A glycine lies exposed on a helix of the target, a DUF3077 domain-containing protein from Pseudomonas, leaving a stretch of backbone open among larger side chains. The binder is a 93-residue minibinder that lies along this helix.

Target sequence: MFKATPNPPDTDPGQLFAVVNAVDTETLLANLSENLASANAMVSDLAFDLEGPKRHIALGIQQLIELSSLLANRALDNVDPRQST

Starting binder sequence: SSEYEGLSPKERRRLELAKKAEALVEKQKAFYKAVFGDAKKEVGQDASFQELLDAIDEGSPLGHAVVMLLIKNFRLLVGGDPEEAVEAIVNSN

The two are predicted to dock like this:
Amino acid sequence: MFKATPNPPDTDPGQLFAVVNAVDTETLLANLSENLASANAMVSDLAFDLEGPKRHIALGIQQLIELSSLLANRALDNVDPRQST
Amino acid sequence: SSEYEGLSPKERRRLELAKKAEALVEKQKAFYKAVFGDAKKEVGQDASFQELLDAIDEGSPLGHAVVMLLIKNFRLLVGGDPEEAVEAIVNSN
């Protein structure tokens, strides 16, 4: 099941999704980027312990994580409050 | 180097991200050559791209799923049709 978490409006009076609403986009993306860096390190360790086809699979997953990190960092740069727009 | 001269901080970050994307493209080219090269050893150097994908799937359905997802996302790194790009990589020296 895929559902993107929307960026809620700043003025949600009910604070229905307070956890999501309390964290701005830059903070969400910074945490995403750190999680992806951690996942990259962990899958690298896993790949080191694997051989043959399983090692190839782990390396492919690592490249997917690396791509995702590039996307998160580009999005983070786009929302940088010092130079947003 | 000189390509960083005169760039704003945002332009520098964009250039750094572009360089990381280029490095990732090179890693993915090497990955495709290795995985499809192994498939060619199984089914022949003249095998079609689809026959190579089928050979990968026969060896490892999980590996095939990873390869297909990488190819799908390769369009974010290169222009044009990602399967054509990967096929060209696989058939290069």
């Amino acid at each position: 099941m895929f559902k993107a978490t929307p960026n809620p409006p700043d003025t949600d009076p009910g604070q229905l999704f307070a956890v999501v609403n309390a964290v701005d986009t830059e903070t969400l993306l910074a945490n995403l980027s750190e999680n992806l860096a951690s996942a990259n390190a962990m899958v690298s360790d896993l790949a080191f312990d694997l051989e043959g086809p399983k090692r190839h699979i782990a390396l492919g997953i690592q490249q997917l994580i690396e791509l995702s990190s590039l996307l998160a960092n580009r999005a983070l740069d786009n929302v940088d409050p010092r130079q947003s727009t | 180097s000189s390509e960083y001269e005169g760039l704003s901080p945002k332009e520098r970050r964009r250039l750094e991200l572009a360089k990381k994307a280029e490095a990732l493209v090179e890693k993915q080219k090497a990955f495709y050559k290795a995985v499809f090269g192994d498939a060619k050893k199984e089914v022949g150097q003249d095998a079609s791209f689809q026959e190579l994908l089928d050979a990968i799937d026969e060896g490892s359905p999980l590996g095939h799923a990873v390869v297909m997802l990488l190819i799908k996302n390769f369009r974010l790194l290169v222009g044009g049709d990602p399967e054509e790009a990967v096929e060209a990589i696989v058939n290069s020296n």

All structures and binding outcomes described here are computed predictions, and none comes from an assay.

That glycine is the target's Gly60. The binder's third helix covers it and the nearby hydrophobic residues Ile57, Leu64 and Leu67. The binder's first helix runs alongside, from the target's Gly60 and Gln63 past Glu66 to a charged patch around Asp77. Each round edits the parent, meaning the best design so far, and edits carry forward only when they improve on it.

Round 1 makes Arg14Lys in the binder's first helix, and predicted affinity is essentially unchanged. Arginine forms a salt bridge with the target's Asp77 and a hydrogen bond to Asn78, while lysine holds no lasting contact. Arginine also sits near the target's positive Arg74, so repulsion may offset what its bonds provide.

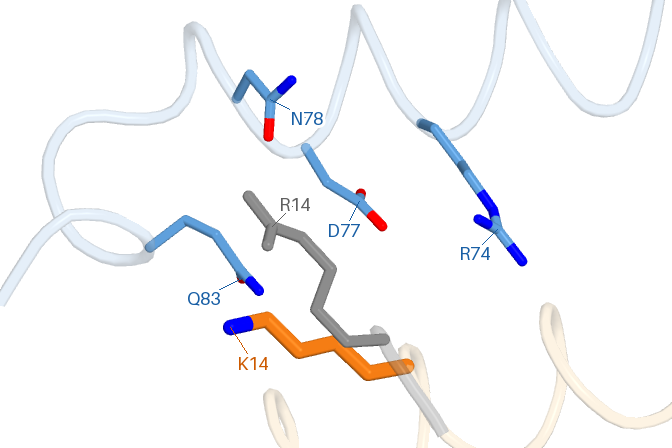
Arg14Lys is shown with the old side chain in gray, the new one in orange, and target residues Arg74, Asp77, Asn78 and Gln83 in blue. These views use one predicted model apiece and draw its polar contacts as dashes; the discussion ignores those that don't recur across predictions.

Round 2 pairs Ser60Val, in a binder loop, with Leu70Val in the third helix, and the calculation disfavors the pair. The serine only grazes the target's Ile57, whereas the leucine rests against Gly60, Gln63 and Leu64. The variant cannot be placed reliably on the target, so its contacts are unknown and neither edit can be singled out.

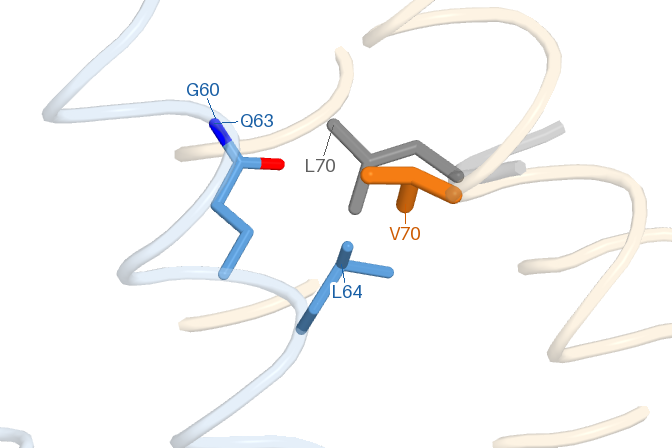
Leu70Val is shown with target residues Gly60, Gln63 and Leu64.

In round 3, Lys10Arg and Leu17Ala in the first helix leave the modelled interaction about as strong as before. Arginine turns a packing contact with the target's Asp77 into a salt bridge and bonds to the backbone of Gln83. Alanine gives up leucine's contact with the target's Asn73 and Arg74. A gain and a loss may cancel, or both may be small.

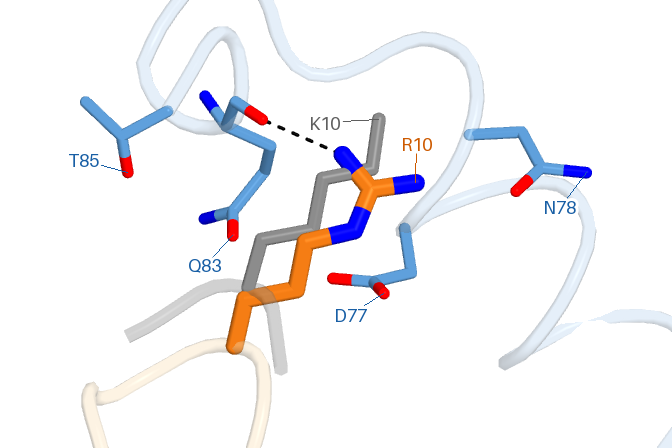
Lys10Arg is shown with target residues Asp77, Asn78, Gln83 and Thr85.

Round 4 combines Arg13Glu and Lys27Ser, also in the first helix, and predicted affinity decreases. In the parent, Arg13 pairs with the target's Asp77 and Asp80, and Lys27 with its Glu66. Removing positive charges that face these acids is a plausible cause, though the variant has no dependable bound structure to confirm it.

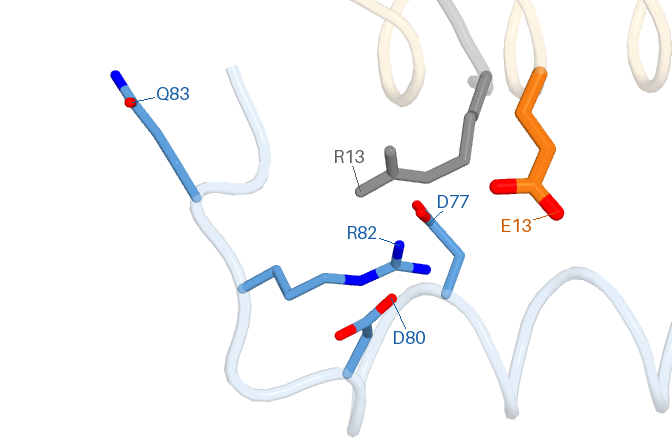
Arg13Glu is shown with target residues Asp77, Asp80, Arg82 and Gln83.

Round 5 makes Phe31Trp in the first helix, and the modelled interaction gets stronger. Phenylalanine lies over the target's Gly60 and Gln63. Tryptophan keeps those contacts, extends to His56 and Leu59, and donates a hydrogen bond to the His56 backbone. The space above the glycine appears to suit a broad ring with an NH group. The binder's Asp38 also gains a hydrogen bond to the target's His56, and this variant becomes the parent.

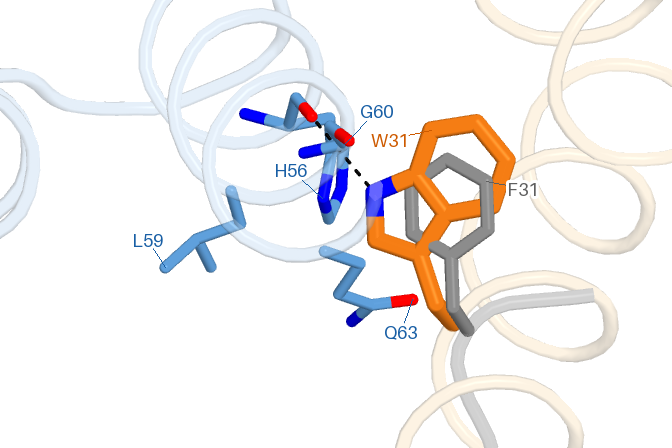
Phe31Trp is shown with target residues His56, Leu59, Gly60 and Gln63.

Leu24Tyr, in round 6, is predicted to weaken binding. Midway along the first helix, leucine fits among the target's Gln63, Glu66 and Leu67. Tyrosine retains these neighbors, reaches the target's Leu70 and bonds to the Gln63 backbone, but the binder's Leu17, Gln28 and Trp31 all lose some packing. The bulky ring may make its contacts at the expense of the rest of the helix.

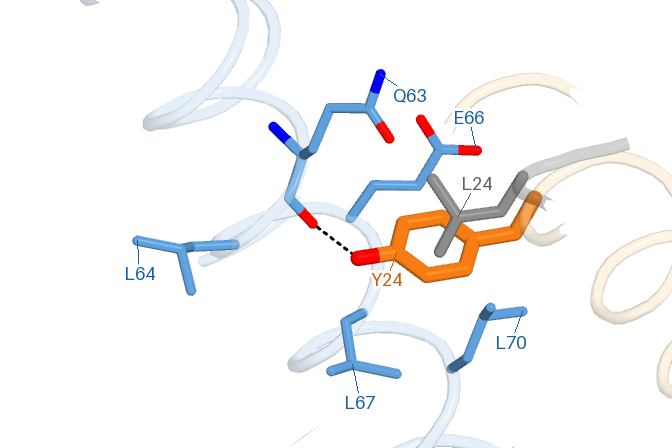
Leu24Tyr is shown with target residues Gln63, Leu64, Glu66, Leu67 and Leu70.

Round 7 tries Leu24Glu, and predicted affinity is far lower. Glutamate touches the target's Leu70 but loses leucine's packing and brings a negative charge close to Glu66. Repulsion probably compounds the loss of hydrophobic contact.

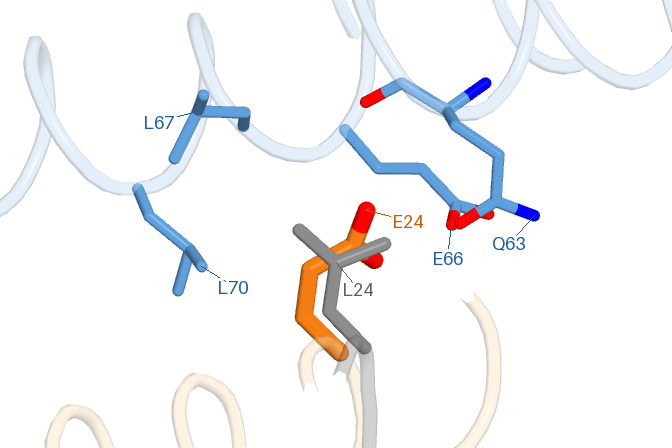
Leu24Glu is shown with target residues Gln63, Glu66, Leu67 and Leu70.

With Leu77Ala in the third helix, round 8 leaves predicted affinity about level. Alanine is too short to keep leucine's contact with the target's Leu67, but the binder's Leu76 picks up that residue, which may compensate. The parent keeps Leu77.

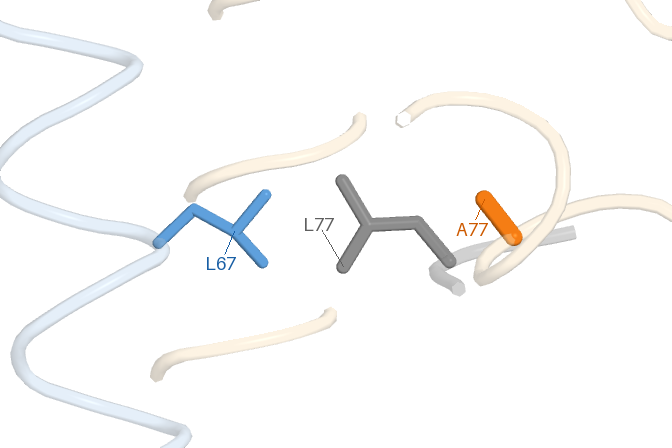
Leu77Ala is shown with target residue Leu67.

Round 9 makes Gln28Asp in the first helix, which the calculation strongly disfavors. Glutamine lies against the target's Gln63, and no trustworthy arrangement emerges for the aspartate variant. A shorter, charged side chain may be costly to shield from water here.

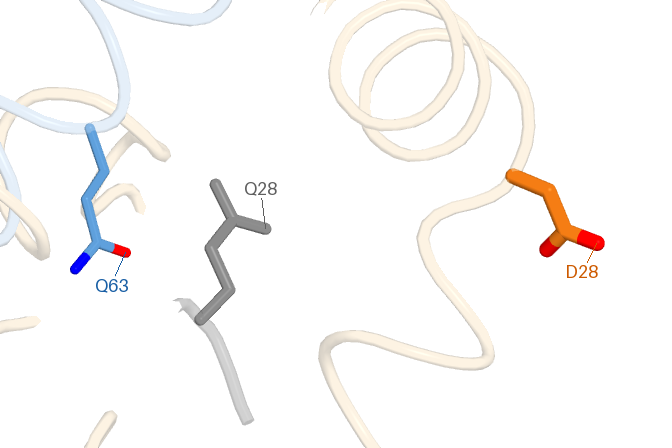
Gln28Asp, laid onto the parent's pose, is shown with target residue Gln63.

Round 10 brings Leu24Ile and Asp38Tyr together in the first helix, and the modelled interaction gets much weaker. Isoleucine touches the target's Glu66 and Leu70 but no longer Gln63 or Leu67. Tyrosine replaces aspartate's hydrogen bond to the target's His56 with simple packing. The earlier sensitivity of binder position 24 casts suspicion on isoleucine's different branching, but either edit could be responsible.

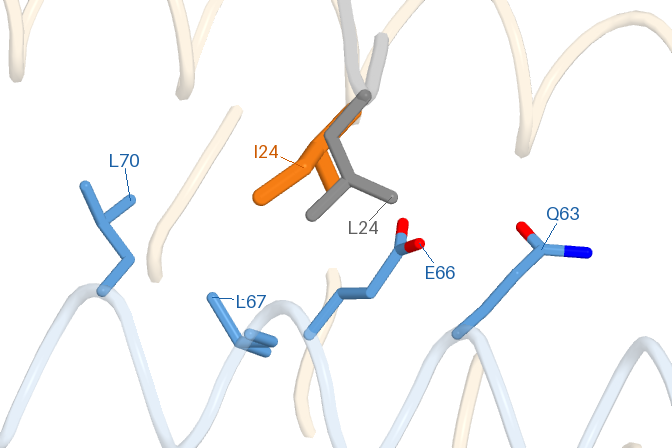
Leu24Ile is shown with target residues Gln63, Glu66, Leu67 and Leu70.

Round 11 repeats Arg14Lys, now on the parent carrying Trp31, with no appreciable change in predicted affinity. The bonds to the target's Asp77 and Asn78 disappear again, which supports the view that this arginine contributes little on balance.

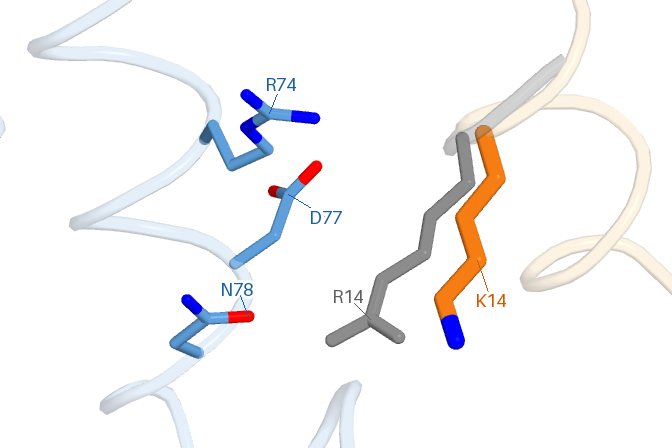
Arg14Lys is shown with target residues Arg74, Asp77 and Asn78.

In round 12, Trp31Phe and the second-helix edit Gln50Glu lower predicted affinity. Phenylalanine gives up the bond to the target's His56 backbone and the packing against His56 and Leu59. Binder position 50 has no persistent target contact in either form. Together with round 5, this points to the loss of tryptophan as the likely cause.

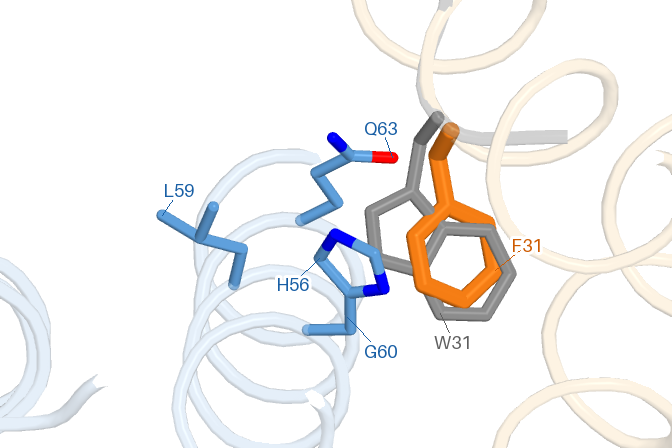
Trp31Phe is shown with target residues His56, Leu59, Gly60 and Gln63.

Ala21Val, the first-helix edit of round 13, is disfavored by the calculation. Both side chains merely brush the target's Leu70, so local contacts do not explain the result. Farther away, the binder's Lys10 loses a bond to the target's Asp77 backbone and the binder's Leu76 leaves the target's Leu71, perhaps reflecting a small shift of the helices.

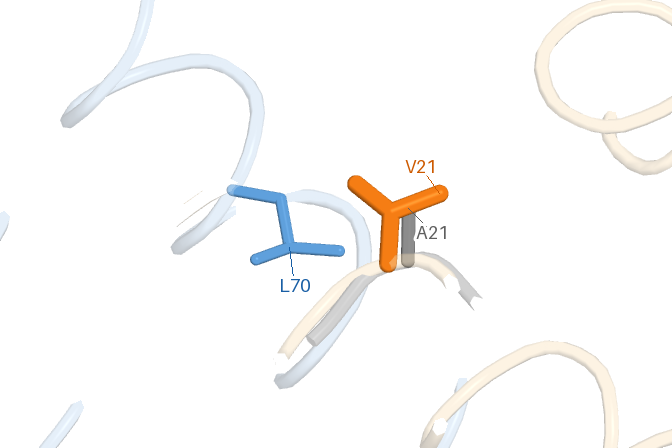
Ala21Val is shown with target residue Leu70.

Round 14 makes Val66Leu in the third helix, and predicted binding stays much the same. Valine covers the target's Gly60, while leucine also reaches Ile57, Ile61 and Leu64. The wider contact brings no evident benefit, and the parent retains valine.

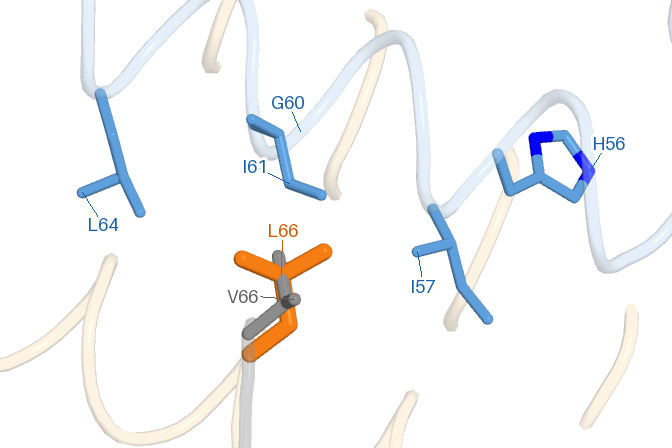
Val66Leu is shown with target residues His56, Ile57, Gly60, Ile61 and Leu64.

Round 15 makes Gly63Leu, one turn earlier in that helix, and predicted affinity increases. The binder's glycine scarcely reaches the target's Ile57, whereas leucine settles against Pro53, His56 and Ile57. It probably buries surface that was left open, and may also steady the binder's helix. The edit joins Trp31 in the parent.

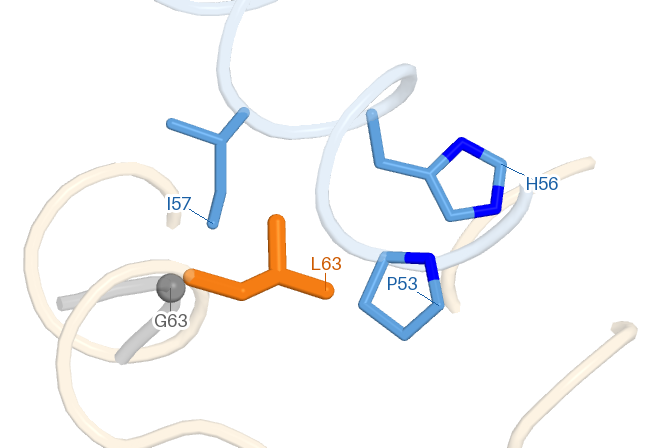
Gly63Leu is shown with target residues Pro53, His56 and Ile57.

Round 16 combines Gly59Ile in the second helix with Leu70Asn in the third, and the pair is predicted to strengthen binding. Isoleucine meets the target's Pro53, where glycine had no stable contact. Asparagine stays against the target's Leu64 and trades packing on Gly60 and Gln63 for a hydrogen bond to the exposed Gly60 backbone. The binder's Gln28 switches from packing to hydrogen bonding with the target's Gln63, while Trp31 of the binder loses some packing. Both edits carry forward, and their contributions cannot be separated.

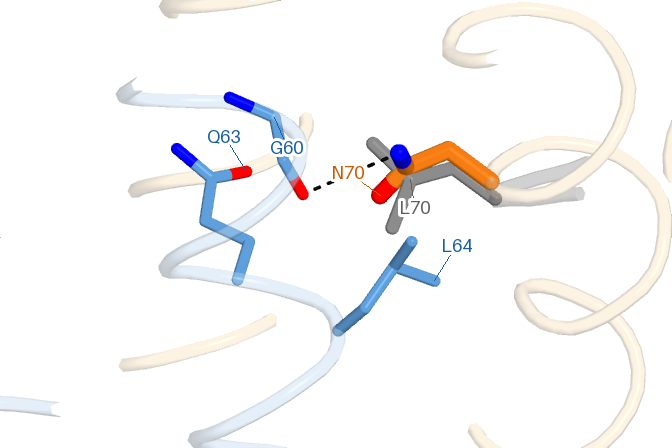
Leu70Asn is shown with target residues Gly60, Gln63 and Leu64.

Arg13Asp, in round 17, leaves predicted affinity about where it was, and the parent stands. The salt bridge to the target's Asp77 vanishes and aspartate finds no regular partner. This tolerance suggests that Lys27Ser mattered more in round 4, although both the parent and the acid differ.

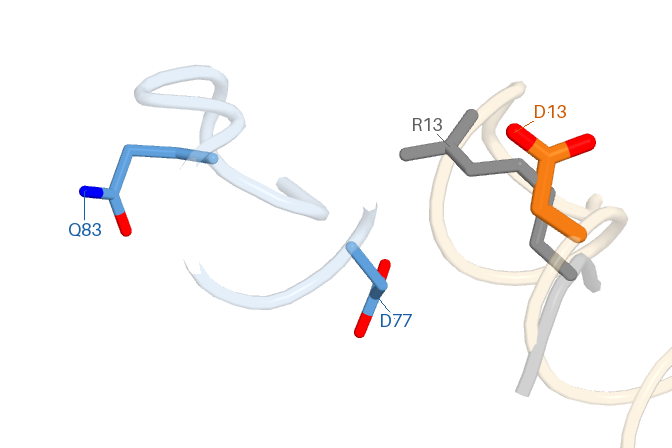
Arg13Asp is shown with target residues Asp77 and Gln83.

The best design of the series is the one from round 16, carrying Phe31Trp, Gly59Ile, Gly63Leu and Leu70Asn. Its predicted affinity is far higher than that of the start, and its interface is modelled with confidence.

Final binder sequence: SSEYEGLSPKERRRLELAKKAEALVEKQKAWYKAVFGDAKKEVGQDASFQELLDAIDEISPLLHAVVMLNIKNFRLLVGGDPEEAVEAIVNSN

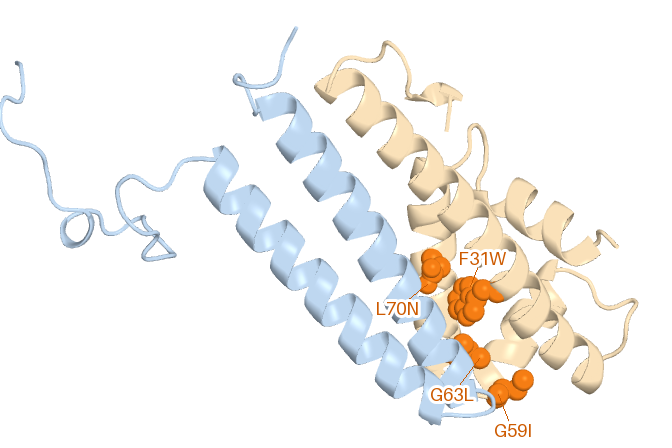
The final complex is shown with the target in pale blue, the binder in pale orange, and the side chains that differ from the start as orange spheres.

The predictions favor a binder that covers the target from Pro53 to Leu67 and offers hydrogen bonds to the open backbone around Gly60. On the binder, the clearest preferences are tryptophan at 31 and leucine at 63, with isoleucine at 59 and asparagine at 70 supported as a pair. The calculation also favors keeping leucine at 24, neutral glutamine at 28 and small alanine at 21. A positive residue at 27, facing the target's Glu66, appears useful but is less certain.

The changes to avoid are an acid at binder position 24 or 28, tyrosine at 24 and valine at 21, along with the pairings of Leu24Ile with Asp38Tyr, Ser60Val with Leu70Val, and Arg13Glu with Lys27Ser. Binder positions 13, 14, 66 and 77 each tolerate a substitution, and individual salt bridges to the target's Asp77 appear to matter less to predicted affinity than a close fit around its glycine.